# Helices against a mixed surface: a minibinder for a DUF2019 protein

A surface that mixes hydrocarbon with polar and charged groups poses a double problem: a partner must fit the nonpolar patches closely while compensating the polar groups that it cuts off from water. The largely helical site on a DUF2019 domain-containing protein from Bacteroidota presented this problem to a 93-residue, four-helix minibinder.

Target sequence: MDKLITDYIELATNHVELLFDGDSKKANKIHKKLMDIVLKIRKDKSLHGLYFDLLENKIITVRMWTAVEFSNTFEEKALRKLIEIEKLDSILSLTAYSLIDSIKKGMIKKVNWIDE

Starting binder: SDLVRDFLLNYGFYFKGIIENAKELAEQAEDKLEIYREMLLAVENFLEDSKEFYEKVKERNPELAKKVERVIKELEEAVEELAELVEEEEEKQ

All structures and outcomes here were computed, and none was measured. Each variant was compared with the parent, the best design up to that point. Swaps always refer to the binder.

## The first loop and helix 3

Y14→G, in the loop after helix 1, was predicted to strengthen binding. The tyrosine had rested against target L19, G22 and S24 and hydrogen-bonded to the S24 backbone, whereas glycine made no lasting contact. A smaller, more flexible residue may have let the binder settle differently, since the local losses alone did not explain the gain. This variant became the parent.

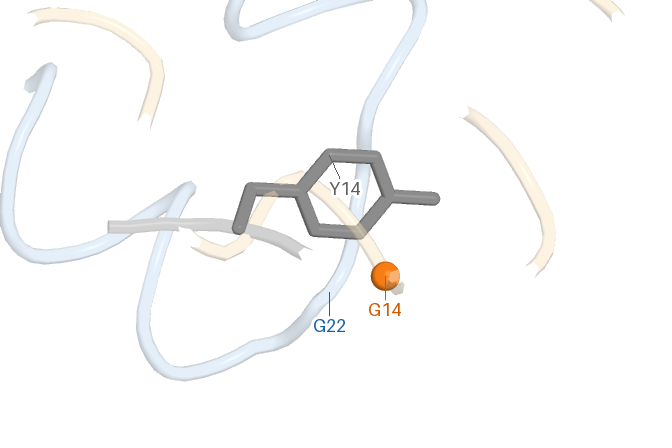
Y14→G near target G22, with the old binder laid onto the new pose, the old side chain in gray, the new residue in orange and the target in blue. The close-ups each come from a single predicted structure, whose polar contacts are dashed; the text counts only contacts that most of the models share.

F46→I, in helix 3, was expected to hurt. The phenyl ring had lain against target L94 and S98, but isoleucine only grazed S98, and binder S50 also lost touch with L94. The shorter, branched side chain apparently could not cover the same patch.

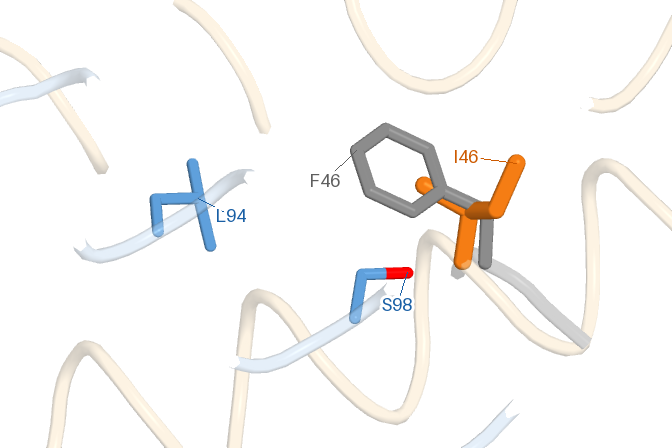
F46→I with target L94 and S98.

## The face of helix 1

L9→V was predicted to weaken binding. Both residues met target W65 and V68, so the partners did not change. Valine is a carbon shorter and less suited to a helix, which may have loosened the fit.

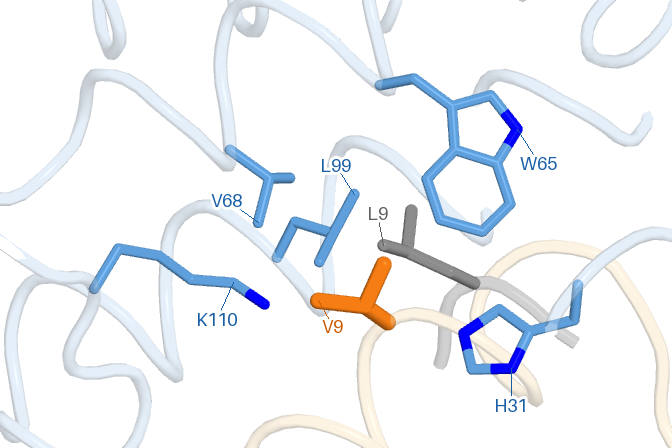
L9→V with target H31, W65, V68, L99 and K110.

Together, V4→E and S50→A were expected to hurt. Glutamate kept the valine's contact with target M107 and added a hydrogen bond to target S102, while alanine in helix 3 still touched target L94. However, binder N45 lost its own bond to S102, and binder K56 left target Y97. The new bond may merely have displaced an existing one.

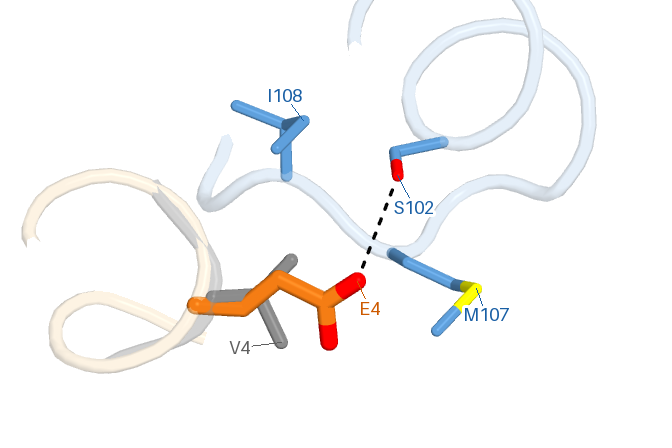
V4→E with target S102, M107 and I108.

The variant with L8→E and N10→M was predicted to bind more weakly. Leucine had nestled against target S98 and L99; asparagine had hydrogen-bonded to target H15 and leaned on H31. Neither replacement held a contact. Putting charge beside a nonpolar patch and removing a polar partner were both plausible costs.

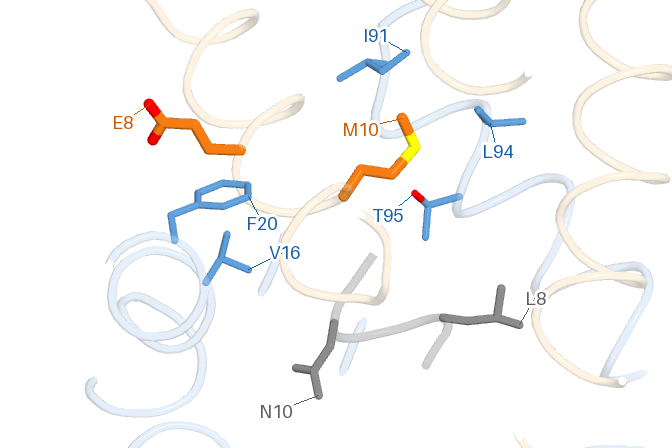
L8→E and N10→M, with the old binder laid onto the new pose and target V16, F20, I91, L94 and T95 drawn.

## The rim around target I91

F15→K in helix 2, combined with K67→E in helix 4, was predicted to strengthen binding. Position 15 had no steady target contact in either form, and position 67 only brushed target I91. Elsewhere, binder V4 gained target I108 and binder L9 gained target M64. The effect seemed indirect and could not be assigned to either swap. Both were carried forward in the new parent.

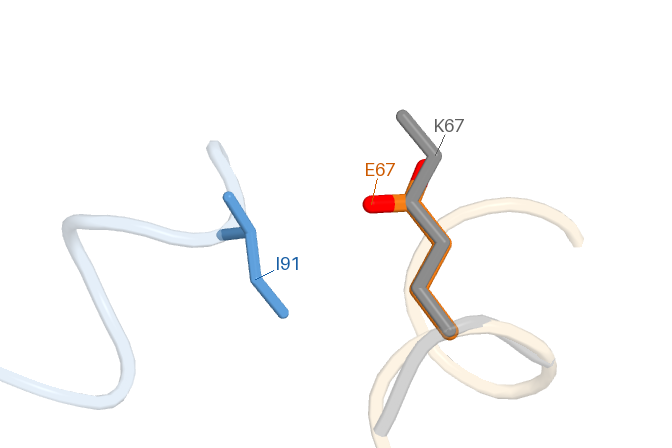
K67→E beside target I91.

F13→Y, in the first loop, was expected to make little difference. Phenylalanine had touched target F20 and I91, while the more polar tyrosine found no stable partner, suggesting that this packing was dispensable. The parent was retained.

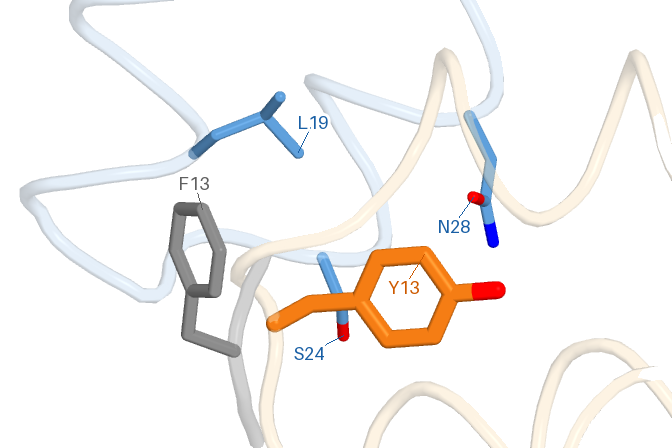
F13→Y, with the old binder laid onto the new pose and target L19, S24 and N28 drawn.

## Along helices 1 and 2

Pairing D6→S with L8→V was predicted to weaken binding. Serine scarcely reached target H31, where aspartate had rested, and valine gave up target S98 and L99. Binder N10 gained a hydrogen bond to H31, but binder V4 lost target M107 and I108, and binder R5 lost target M35. The shorter side chains seemed to leave helix 1 less well seated.

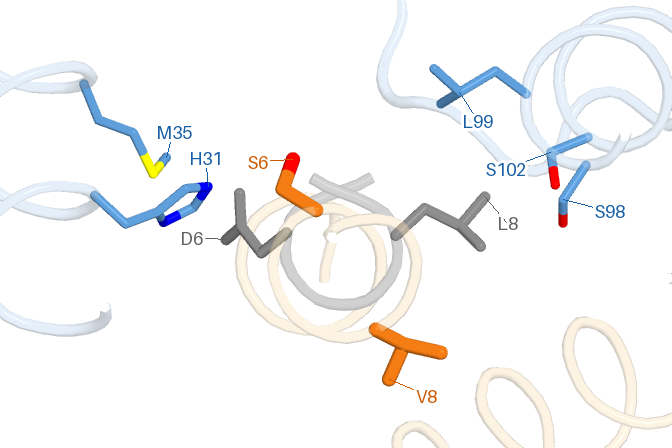
D6→S and L8→V with target H31, M35, S98, L99 and S102.

I19→V, in helix 2, was expected to hurt. Neither residue engaged the target, yet binder F13 traded target I91 for L19, and binder E20 lost its hydrogen bond to target S24. Removing a methyl group may have altered the binder's own packing.

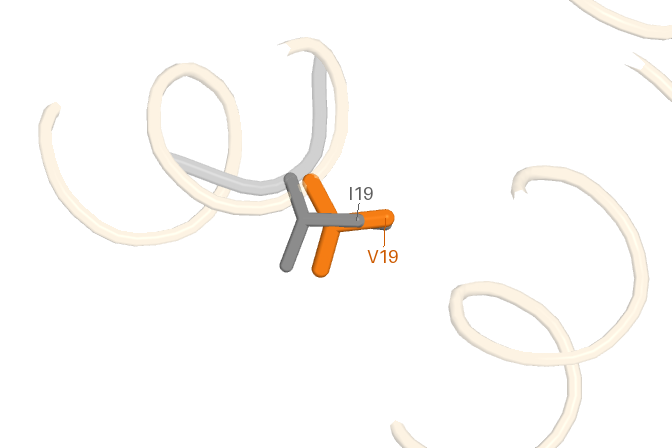
I19→V, with no target residue close enough to draw.

Predicted binding stayed about level with N21→Y, which was not kept. A hydrogen bond to target N28 gave way to packing against the same residue, and binder V4 slipped off target M107. This position appeared to accept either kind of contact.

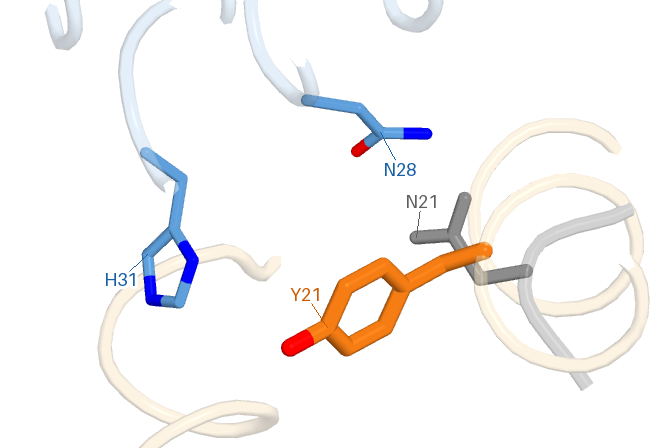
N21→Y with target N28 and H31.

N10→L together with F13→L was predicted to weaken binding greatly. Asparagine's hydrogen bonds to target H15 and N28 vanished, as did its contact with H31, and position 13 moved from target F20 and I91 to G22 and S24. Binder L9 gained target H15, but binder D2, R5 and L8 lost target K109, I108 and S98, respectively. The disturbance thus ran along helix 1, though neither swap could be blamed alone.

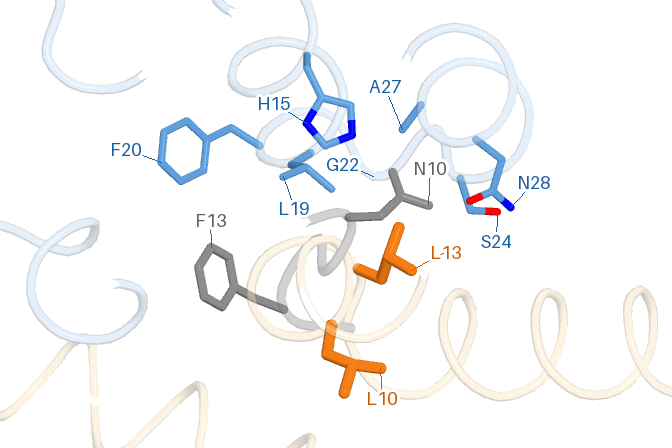
N10→L and F13→L with target H15, L19, F20, G22, S24, A27 and N28.

E20→I was expected neither to help nor to hurt, and the parent stood. Glutamate's hydrogen bond to target S24 disappeared with nothing in its place. That bond was probably worth little, as is common where water competes for both partners.

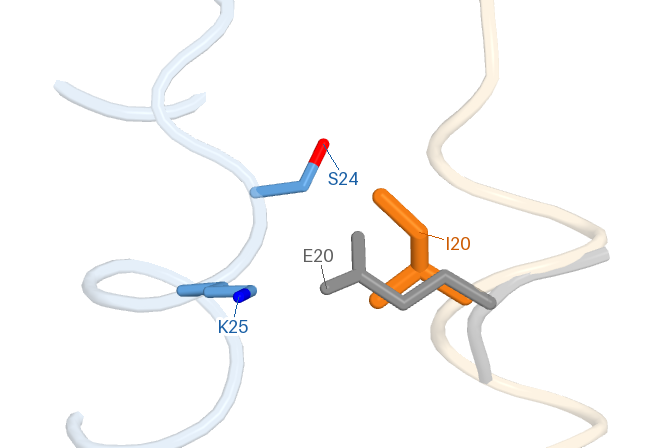
E20→I with target S24 and K25.

## Helix 4 and the neighboring contacts

Combining E20→D with E67→F left predicted binding essentially unchanged, and neither swap was kept. The shorter acid missed target S24, while the phenyl ring settled on target I91, which glutamate had only skimmed. Binder N10 gained packing against target H15, but binder F13, S50 and L64 lost target I91, L94 and S90, respectively. Gains and losses may have canceled.

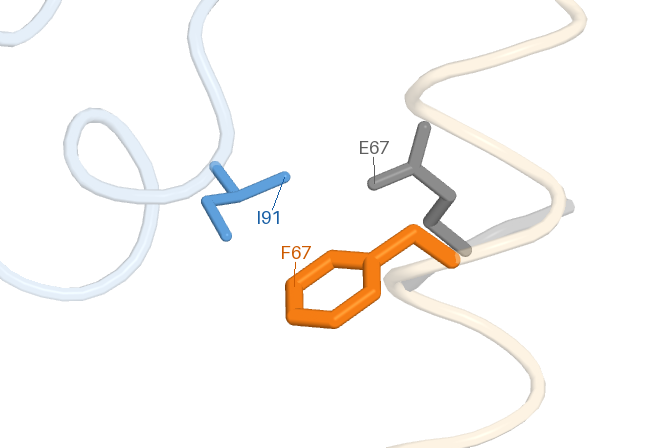
E67→F beside target I91.

With L9→V and E67→A, the variant was expected to be badly hurt. Leucine had spanned target M64, W65 and V68, but valine reached only W65. Alanine, like glutamate, hardly met target I91. Binder V4 and F13 lost target I108 and I91, and binder N10 lost its bond to target N28. This agreed with the earlier valine result, although alanine's share remained unknown.

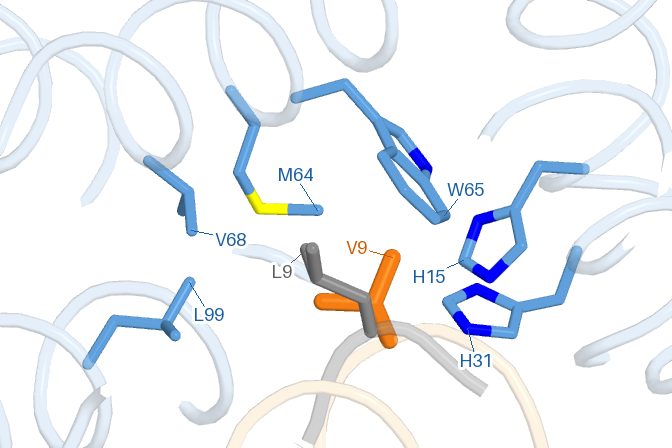
L9→V with target H15, H31, M64, W65, V68 and L99.

E52→L in helix 3 and L64→I in helix 4 had little net effect on predicted binding and were set aside. Leucine preserved glutamate's packing on target Y97 without the hydrogen bond, and isoleucine kept target D89 and S90 but not I91. The remaining contacts apparently sufficed.

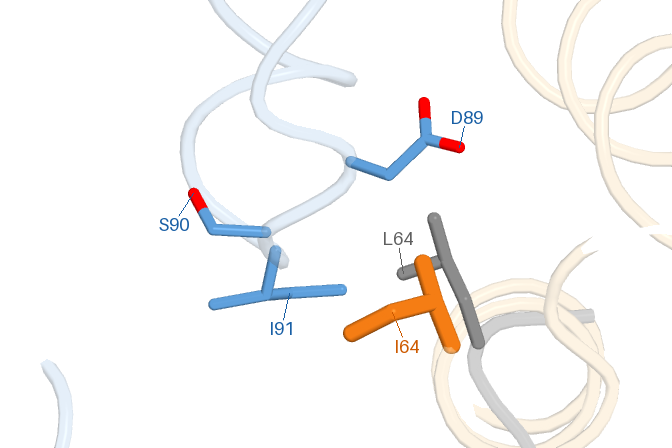
L64→I with target D89, S90 and I91.

A variant carrying N10→L and L64→F was predicted to weaken binding. This time leucine lay against target H15, H31 and W65, while phenylalanine kept target D89, S90 and I91. Nonpolar packing seemingly could not replace asparagine's hydrogen bonds to target H15 and N28, though the larger ring at position 64 may also have contributed.

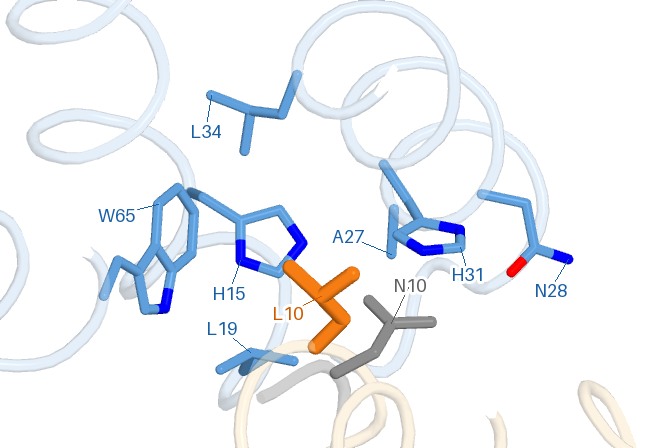
N10→L with target H15, L19, A27, N28, H31, L34 and W65.

## The patches at target L99 and E86

L8→F, in helix 1, was expected to hurt. The ring retained target S98 and L99 and added S102, but binder V4, L9 and F13 lost target I108, M64 and F20, respectively. Its bulk may have pushed the helix away from its other partners.

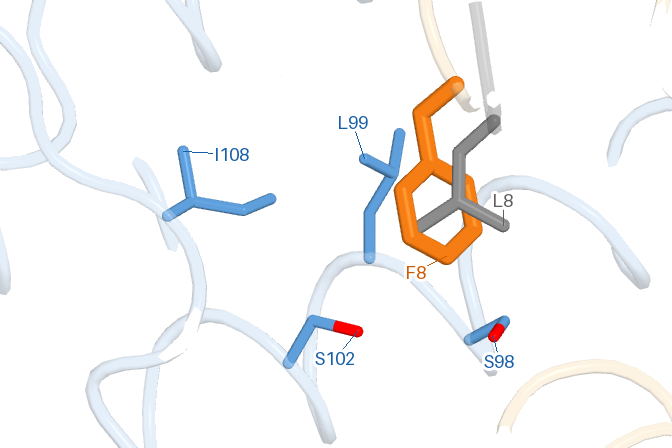
L8→F with target S98, L99, S102 and I108.

K56→H in helix 3, with V68→A in helix 4, was predicted to leave binding much as it was, so the parent remained. Histidine abandoned the salt bridge to target E86. Valine had only grazed target I91 and L94, and alanine still grazed I91. Neither original contact appeared essential.

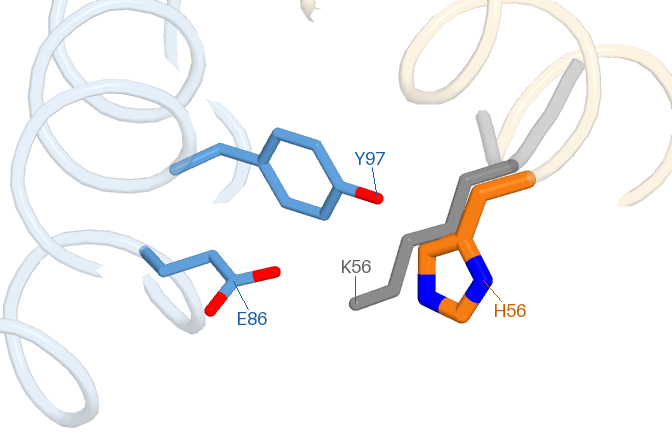
K56→H with target E86 and Y97.

## The interface as a whole

The best design carried Y14→G, F15→K and K67→E. Its interface was modelled with confidence, and it was predicted to bind far more strongly than the starting design.

Final binder: SDLVRDFLLNYGFGKKGIIENAKELAEQAEDKLEIYREMLLAVENFLEDSKEFYEKVKERNPELAKEVERVIKELEEAVEELAELVEEEEEKQ

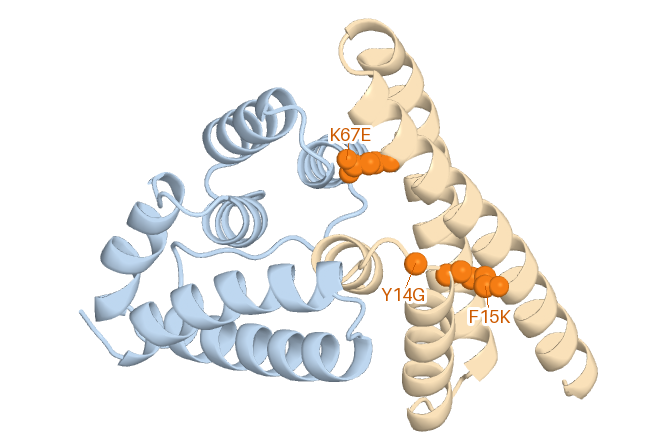
The final complex, with the target in pale blue, the binder in pale orange and side chains that differ from the start as orange spheres.

The predictions favored nonpolar side chains of the right size at the center: binder L9 against target M64, W65 and V68, binder L8 against target S98 and L99, and binder F46 against target L94 and S98. They also appeared to favor binder N10 as a polar partner for target H15 and N28, although it was never swapped alone. Binder V4, R5, N45, D49 and F53 extended the modelled interface, but their individual worth was not established.

At the margins, the predictions favored glycine at binder position 14 and the pairing of K15 with E67, and they tolerated losing the polar bonds of binder E20, N21, E52 and K56. The changes to avoid were shortening binder L9 or I19, replacing the ring of F46 with isoleucine, enlarging L8 and, less certainly, making L8 smaller or charged or N10 nonpolar.